# Substitutions in a nanobody designed against a bacterial acyl carrier protein

Target, a bacterial acyl carrier protein: MTKEELEEWIVQRVARELSVPPDHIDVSIPLAGLGLDSAQAVALTGELEDLLKRRISPTVVYEHPTISRLAAHLAAVEEPEPGR

Starting nanobody (VHH), numbered sequentially along the chain: QVQLVESGGGLVQAGGSLKVSCAASGRTDSILETAWFRQAPGKEREFVSGIDWSGKTNYADSVKGRFTISRDNTKNTVSLQMDSLKPEDTAVYYCAAIVNIADDPDDKDYDTYWGQGTQVTVSS

The predicted pose of the binder on its target:
């Protein structure tokens, strides 16, 4: 998925979690600043694993704490794990 | 910049209690959230507990009811009280903080700082 596709997916998911319209979601501020707590942010990584069909460390939301940075990182990292 | 130093790790018997602390120094008023992670040998680092700037707390299911996170703003310290410890809780415990690192307060440039870790060992 592209950065833009990932950004949109995450925006929709976060908006649903927070019960706000998607256009209220600022992709440039940290998830914690949007109102997600740490457990919700970490749960998001599990949902991204399912979407992208690859392992994603739960620390990624701390390393790339905004939706924009997270989406850019995940779109840039297409590292195949062992085997094909 | 922010520096995080964990302390309070050690060896404790199963069923016992231990308190680990994360002391922050530097631009501590720029911290948005602090969290605890842990990493057991041969495993990925996993989330344990977090506390945000408003004091809202959260916990991983595996520790809920046994661990309590708290913050002392006068000491810039976030602590994790660990009760009813199990051998499965044996890990290096790391604190992490999300911090605004921008020099200009009108800029929003966030990064995450990690402490060095403190070892917690729970013997059976």
């Amino acid at each position: 998925m592209t950065k833009e596709e990932l950004e949109e997916w995450i925006v929709q998911r976060v908006a649903r979690e927070l019960s706000v319209p998607p256009d209220h979601i600022d992709v440039s501020i940290p998830l914690a600043g949007l109102g997600l707590d740490s457990a919700q942010a970490v749960a998001l990584t599990g949902e991204l694993e399912d979407l992208l069909k690859r392992r994603i460390s739960p620390t990624v939301v701390y390393e790339h704490p905004t939706i924009s940075r997270l989406a850019a990182h995940l779109a840039a990292v297409e590292e195949p794990e062992p085997g094909r | 910049q922010v520096q995080l130093v964990e302390s309070g790790g050690g060896l404790v018997q199963a069923g016992g209690s231990l308190k680990v602390s994360c002391a922050a120094s530097g631009r501590t008023d720029s911290i948005l959230e602090t969290a605890w992670f842990r990493q057991a040998p041969g495993k990925e680092r996993e989330f344990v507990s977090g506390i945000d700037w408003s004091g809202k707390t959260n916990y991983a299911d595996s520790v809920k009811g046994r661990f309590t996170i708290s913050r002392d703003n006068t000491k810039n310290t976030v602590s994790l009280q660990m009760d009813s410890l199990k051998p499965e809780d044996t890990a290096v415990y790391y604190c992490a903080a999300i911090v605004n690192i921008a020099d200009d307060p009108d800029d929003k440039d966030y990064d995450t700082y990690w402490g060095q870790g403190t070892q917690v060992t729970v013997s059976s």

All structures and outcomes described here were predicted by computation, and none was measured.

## Trial 1

Scoring of the binder substitutions E33→F, I98→G, D109→G and D111→Y placed the variant below the starting design in predicted binding. The set removed acidic side chains from CDR1 and CDR3 and introduced aromatic rings and glycines. Neither molecule could be positioned reliably on the target, so contacts offered no explanation. The starting design was retained.

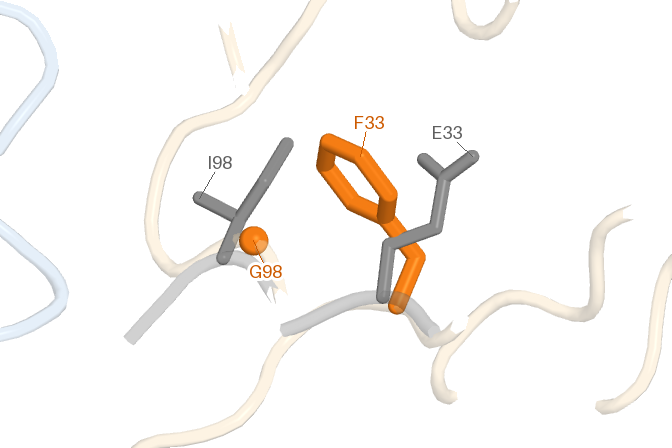
E33→F and I98→G, with the old binder laid onto the new pose; close-ups show old side chains in gray, new ones in orange and target residues in blue, though none lies near enough to appear here. Throughout, dashed lines are the polar contacts of just the one model drawn; the discussion ignores those that don't recur across predictions.

## Trial 2

Relative to the starting design, G50→Y, N58→G, I98→G and Y110→M made the nanobody a poorer predicted binder. Its placement was again uncertain. Both trials included I98→G, which can make CDR3 more flexible, but neither isolated its effect. The set was discarded.

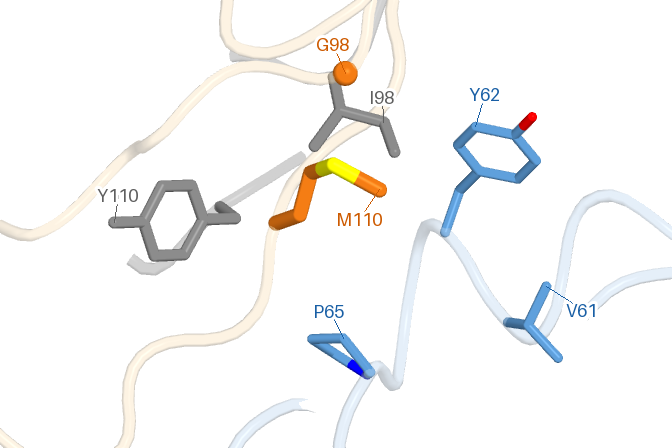
Y110→M and I98→G with target V61, Y62 and P65, the old binder laid onto the new pose.

## Trial 3

The binder was altered by N58→S in CDR2, and its predicted grip on the target tightened. A well-defined complex emerged, in which binder S58 lay against target D37 and A39 and hydrogen-bonded to the backbone of target S38 and A39. These residues lie where a loop enters a helix, a place where backbone NH groups often lack partners. A short hydroxyl-bearing side chain probably satisfied them while allowing a close approach. The variant became the best design so far.

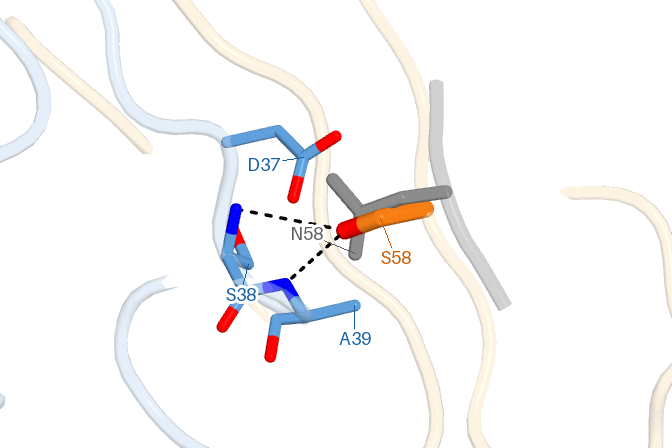
N58→S beside target D37, S38 and A39.

## Trial 4

Computed scoring placed E33→D, in CDR1, above the best design so far. Both acids contacted target A32 and Y62 and hydrogen-bonded to Y62, but only glutamate also bonded to target S38 in these models. No added contact therefore explained the gain. Aspartate, shorter by a methylene group, may have fitted the space with less strain or given up less freedom on binding. It was carried forward.

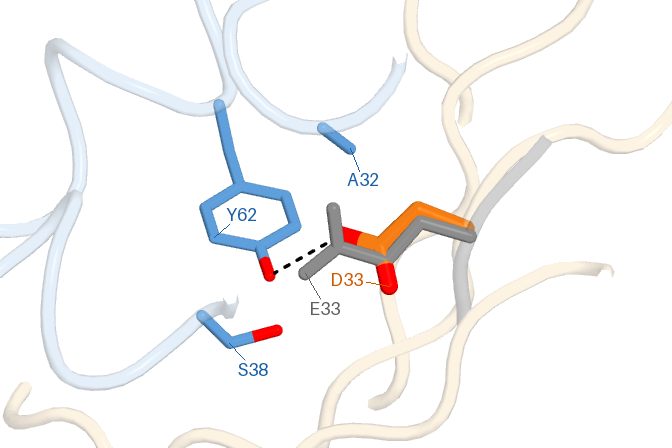
E33→D with target A32, S38 and Y62.

## Trial 5

Relative to the best design so far, L32→I, D33→E, D52→N and K108→R gave a far poorer predicted binder. In CDR1, I32 kept leucine's contact with target P30 but lost those with target A32 and G33. Binder E33 regained the hydrogen bond to target S38, and N52 in CDR2 grazed target L36. In CDR3, R108 preserved the salt bridge to target D26 and the contact with I29, adding a hydrogen bond to target S28. Additional hydrogen bonds thus did not ensure improvement. The loss could not be assigned to any one substitution, and none was kept.

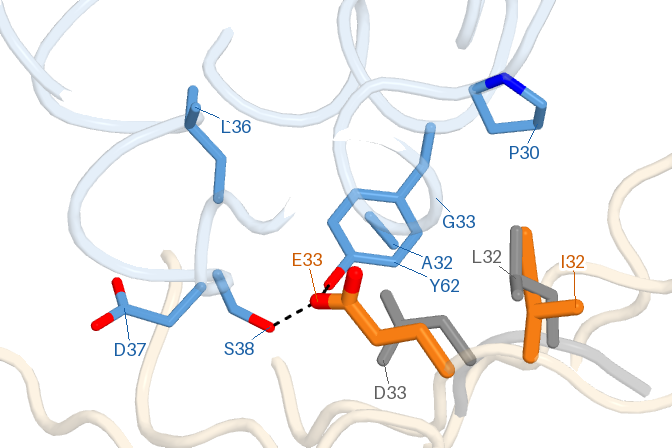
D33→E and L32→I among target P30, A32, G33, L36, D37, S38 and Y62.

## Trial 6

The substitution K56→R in CDR2 left the binder's predicted grip about as it was. Arginine, like lysine, hydrogen-bonded to the backbone of target G35 and rested against target D37. Both are long, positively charged donors suited to a backbone carbonyl near an acidic residue, which probably made them interchangeable here. Lysine was retained.

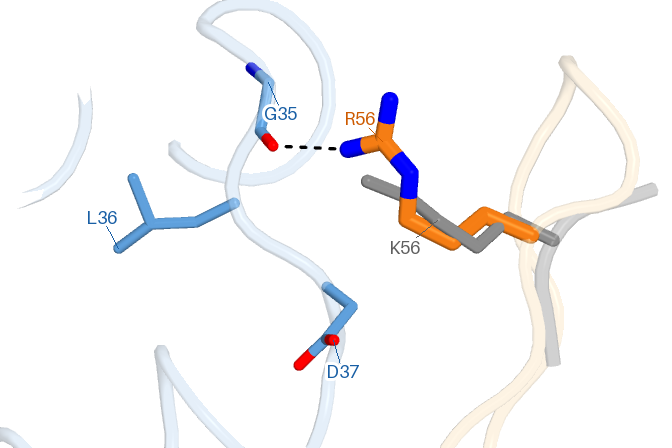
K56→R beside target G35, L36 and D37.

## Trial 7

Scoring of S30→G, K56→R and T112→N put predicted binding above that of the best design so far. Binder position 30, in CDR1, made no persistent contact before or after. R56 kept the backbone hydrogen bond to target G35, while its packing shifted from target D37 to G35. In CDR3, N112 gave up threonine's hydrogen bond to the backbone of target Y62 but touched both Y62 and E63. Binder framework residue F37 also came against target P58. A small resettling of the interface may have produced the gain, although no single substitution could be credited. All were carried forward.

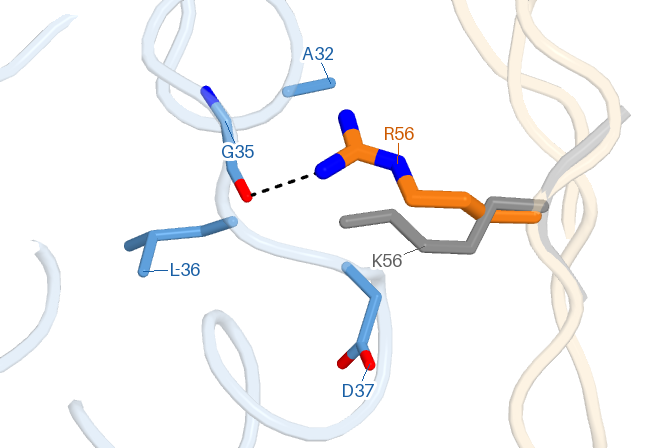
K56→R with target A32, G35, L36 and D37.

## Trial 8

Compared with the best design so far, N112→Q made the nanobody a far poorer predicted binder. Glutamine contacted target Y62 and E63 just as asparagine had, so the contacts did not account for the large loss. Because the amide was conserved, the extra length may have been difficult to accommodate. The binder kept N112.

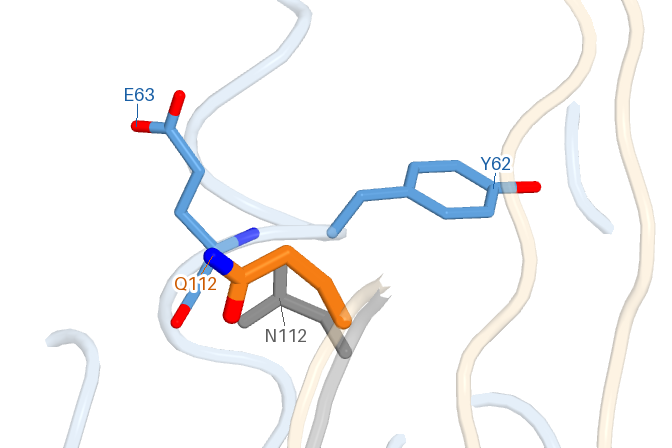
N112→Q against target Y62 and E63.

## Trial 9

The binder was altered by D52→N in CDR2, which loosened its modelled hold on the target. Aspartate had no lasting target contact, and asparagine only brushed target L36, leaving the result largely unexplained. The carboxylate may have helped to shape CDR2 or balance nearby charges. This substitution could also have contributed to the loss in trial 5, and it was not kept.

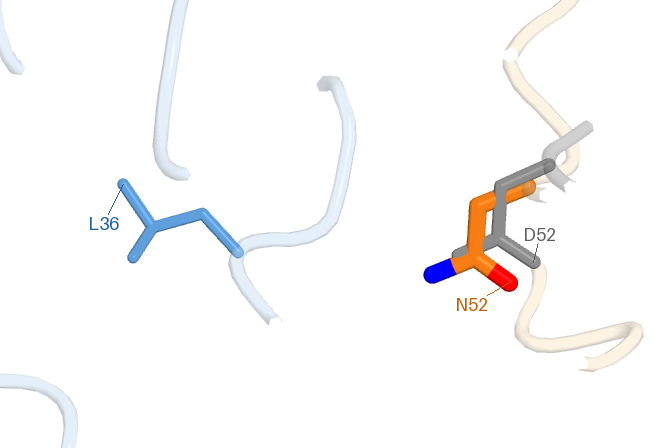
D52→N near target L36.

## Trial 10

Computed scoring placed D33→E, S58→N and K108→L far below the best design so far, and the variant had no dependable placement on the target. Beforehand, binder D33 had hydrogen-bonded to target Y62 and, by this stage, S38 as well. Binder S58 had engaged the backbone of target S38 and A39, while K108 lay against target I29 without its earlier salt bridge. Reversing the gains of trials 3 and 4 plausibly explained much of the loss, though the effect of leucine was not separated. The set was discarded.

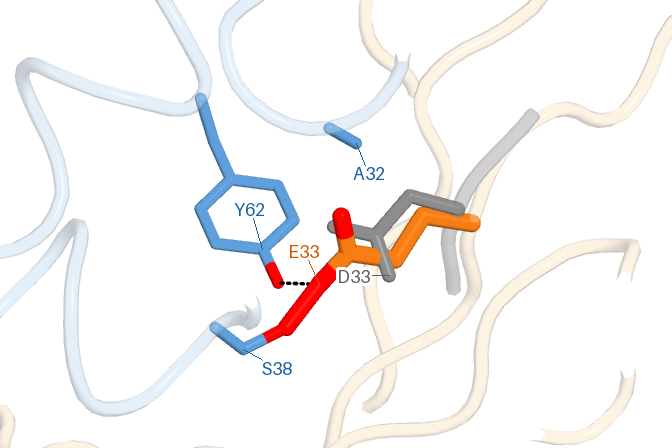
D33→E with target A32, S38 and Y62.

## Trial 11

Relative to the best design so far, S58→Y yielded a much poorer predicted binder. Serine had fitted closely against target D37 and A39, whereas the tyrosine variant could not be placed with confidence. Tyrosine also carries a hydroxyl, but at the far end of a bulky ring, which probably could neither fit at the start of the target helix nor reproduce the backbone hydrogen bonds. Serine was retained.

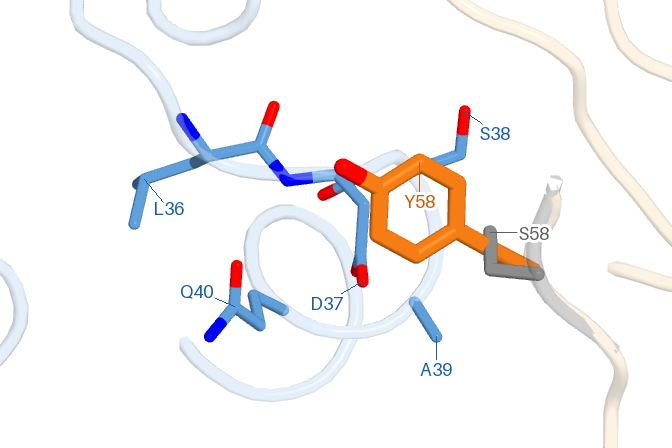
S58→Y with target L36, D37, S38, A39 and Q40, the variant laid onto the earlier design's pose.

## Trial 12

With Y110→L in CDR3, the binder's predicted grip loosened greatly. Leucine kept the contact with target P30 and the main-chain hydrogen bond to target R69, and also reached target P65. Elsewhere, however, binder L32 and D33 both lost contact with target A32, and binder I98 parted from target P30. The aromatic ring may have supported the seating of CDR1 and CDR3 in a way that a branched aliphatic side chain could not. Tyrosine stayed.

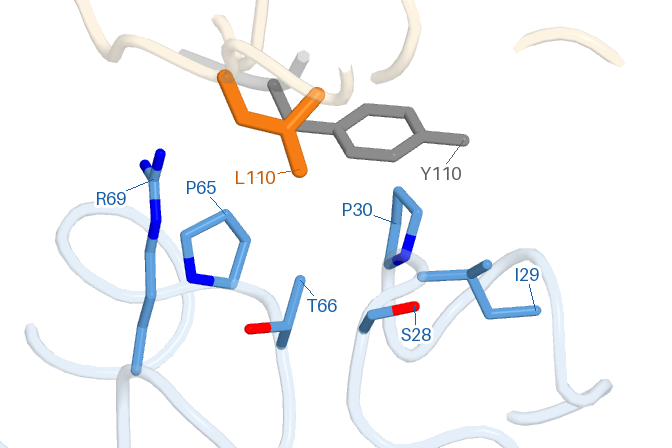
Y110→L among target S28, I29, P30, P65, T66 and R69.

## Trial 13

Scoring of S58→N alone placed it far below the best design so far in predicted binding. Asparagine retained the hydrogen bond to the backbone of target A39 but lost that to S38, and its packing moved from target D37 to S38. Binder framework residues F37 and F47 also separated from target P58 and A39, respectively. The larger side chain probably held this face of the nanobody away from the target. The substitution was dropped.

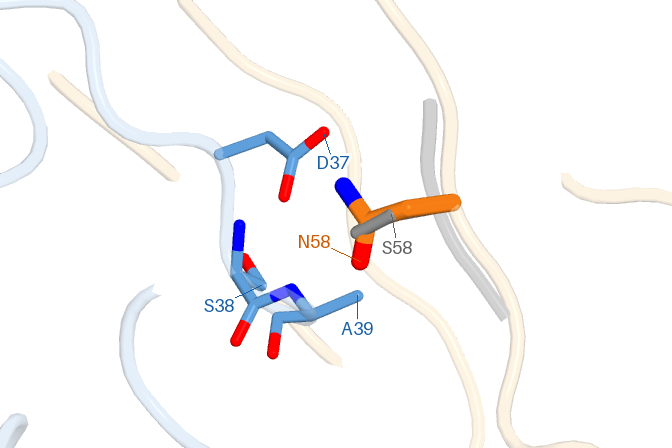
S58→N beside target D37, S38 and A39.

## Trial 14

Relative to the best design so far, D29→F, L32→I, K108→R and D111→G made a better predicted binder. Where binder K108 had only rested on target I29, arginine added a salt bridge to target D26 and a hydrogen bond to S28, as its broad guanidinium group permits. Binder I32 touched target P30 but no longer A32 or G33. Position 29 in CDR1 had no stable contact in either form, and G111 in CDR3 lost a marginal contact with target R69.

Arginine offered the most visible explanation, but it was not tested alone, and removing aspartates may also have eased repulsion from this acidic target. The whole set was carried forward. Since L32→I and K108→R had also appeared in trial 5, that earlier loss more plausibly arose from D33→E and D52→N.

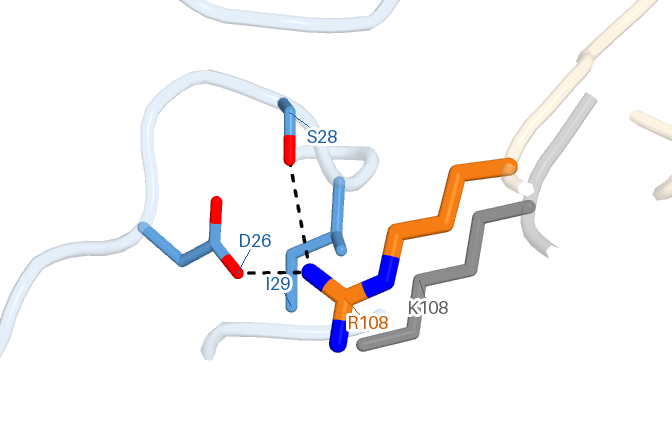
K108→R with target D26, S28 and I29.

## Trial 15

The binder was altered by Y110→F, and its predicted grip remained about the same. Phenylalanine preserved the packing against target I29 and P30 and the main-chain hydrogen bond to target R69. Together with the leucine result in trial 12, this suggested that the flat ring mattered and the hydroxyl was dispensable. Tyrosine was retained.

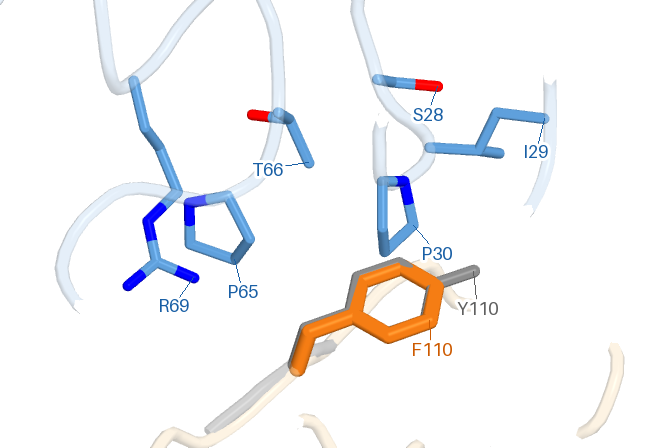
Y110→F among target S28, I29, P30, P65, T66 and R69.

## Trial 16

Computed scoring put G50→A, S58→G, R108→H and N112→L far below the best design so far. No reliable complex was obtained. The set added a methyl group where binder G50 had skimmed target S38 and removed the serine hydroxyl that bonded to the target backbone. It also shortened the side chain that reached target D26 and replaced the amide beside target Y62 and E63 with a hydrocarbon. Any of these could have contributed, and none was kept.

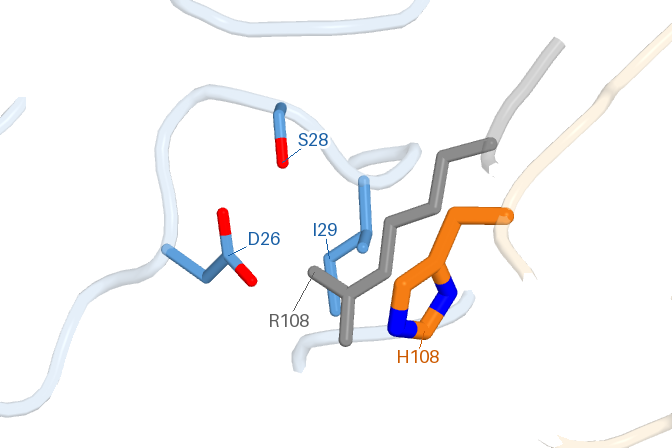
R108→H with target D26, S28 and I29.

## Trial 17

Against the best design so far, S58→L, A96→I and N112→V produced a far poorer predicted binder, again with no settled position on the target. The leucine side chain could not replace serine's hydrogen bonds to target S38 and A39. In CDR3, isoleucine added bulk where A96 had lightly touched target Y62, and valine removed a polar group next to target E63. Crowding and lost polar interactions were both plausible but could not be distinguished. The set was discarded.

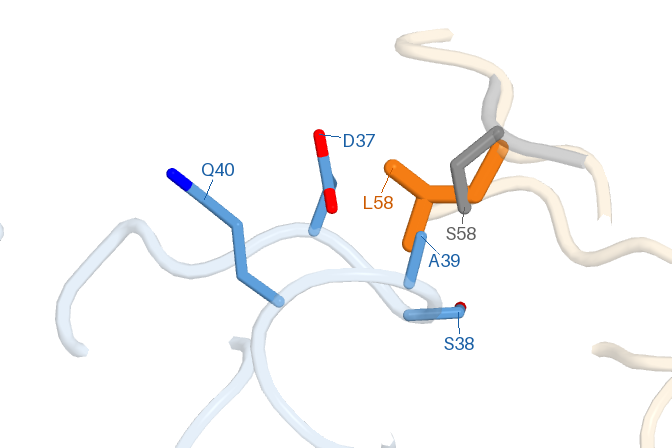
S58→L with target D37, S38, A39 and Q40, the variant laid onto the earlier design's pose.

## Trial 18

The substitution I98→L in CDR3 greatly loosened the binder's predicted grip. Isoleucine had lain against target P30, Y62 and P65, whereas leucine reached only the prolines. Binder I32 also lost contact with target P30, and binder D33 no longer packed against target Y62. As the isomers are alike in size and hydrophobicity, the position of the branch probably determined the fit. Isoleucine was retained.

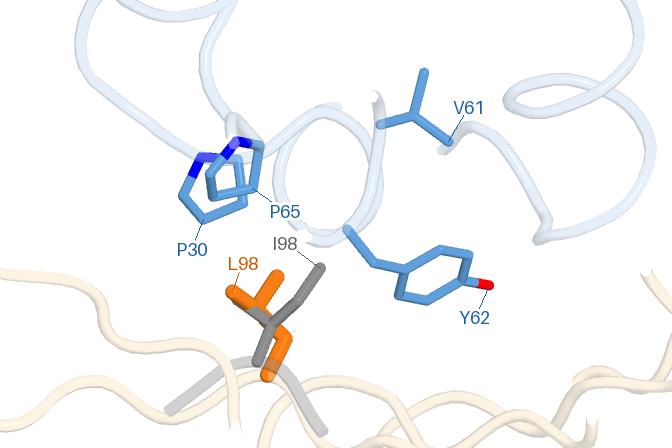
I98→L among target P30, V61, Y62 and P65.

## Trial 19

Scoring of S58→N, now in the design from trial 14, placed it far below the best design so far in predicted binding. Asparagine contacted target D37 and S38 and bonded to the backbone of A39, but again lacked the bond to S38. More distant interactions also disappeared: binder D33 with target A32, binder I98 with target P30, and the salt bridge from binder R108 to target D26. As in trial 13, a local misfit appeared to disturb the wider interface, and serine was kept.

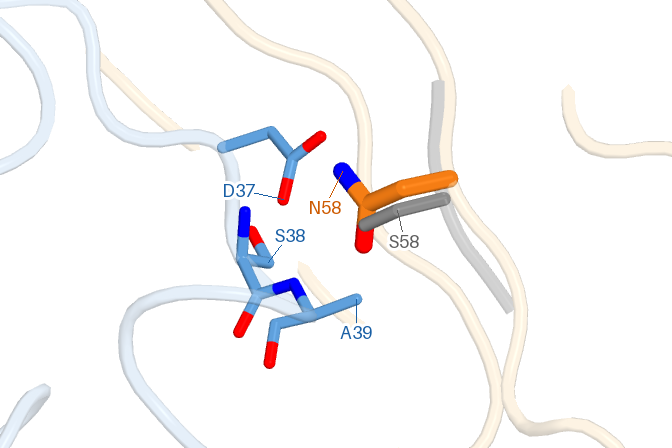
S58→N with target D37, S38 and A39.

## Final design and predicted preferences of the target

The best design overall came from trial 14. It carried D29→F, S30→G, L32→I, E33→D, K56→R, N58→S, K108→R, D111→G and T112→N, and was predicted to bind far better than the starting nanobody, with a confidently modelled interface.

Final sequence: QVQLVESGGGLVQAGGSLKVSCAASGRTFGIIDTAWFRQAPGKEREFVSGIDWSGRTSYADSVKGRFTISRDNTKNTVSLQMDSLKPEDTAVYYCAAIVNIADDPDDRDYGNYWGQGTQVTVSS

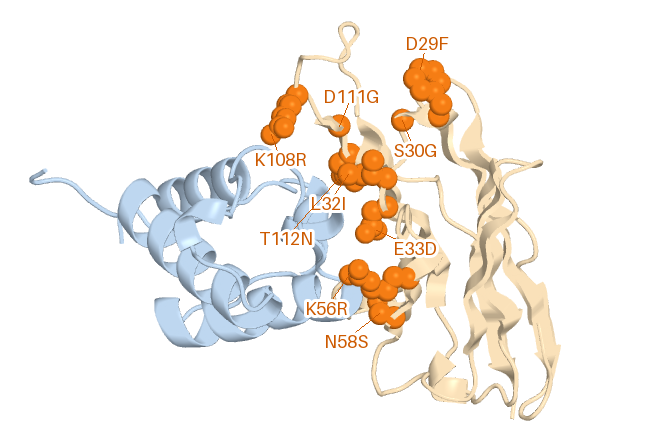
The final complex, with the target in pale blue, the binder in pale orange and side chains that differ from the start as orange spheres.

The predictions favored short polar side chains where the binder approached the target closely. Serine at binder position 58, bonded to the backbone of target S38 and A39, had the clearest support. Aspartate was preferred to glutamate at position 33, beside target S38 and Y62, and asparagine to glutamine at position 112, beside target Y62 and E63.

For the hydrophobic surface formed by target I29, P30, Y62 and P65, the predictions favored isoleucine at binder position 98 and either tyrosine or phenylalanine at 110. Long basic side chains suited the target loops: lysine or arginine at binder position 56 for the G35 backbone, and arginine at 108 for D26 and S28, although the latter was supported only in combination. The modelled interface also drew on framework residues that were never varied. Binder F37, R45 and W114 gathered around target T59, binder F47 covered target S38, A39 and V42, and binder E44 formed a salt bridge with target R55.

The predictions argued against enlarging binder residues 33, 58 or 112, placing leucine at 98 or 110, or exchanging D52 for asparagine. At these positions, even chemically conservative substitutions weakened predicted binding.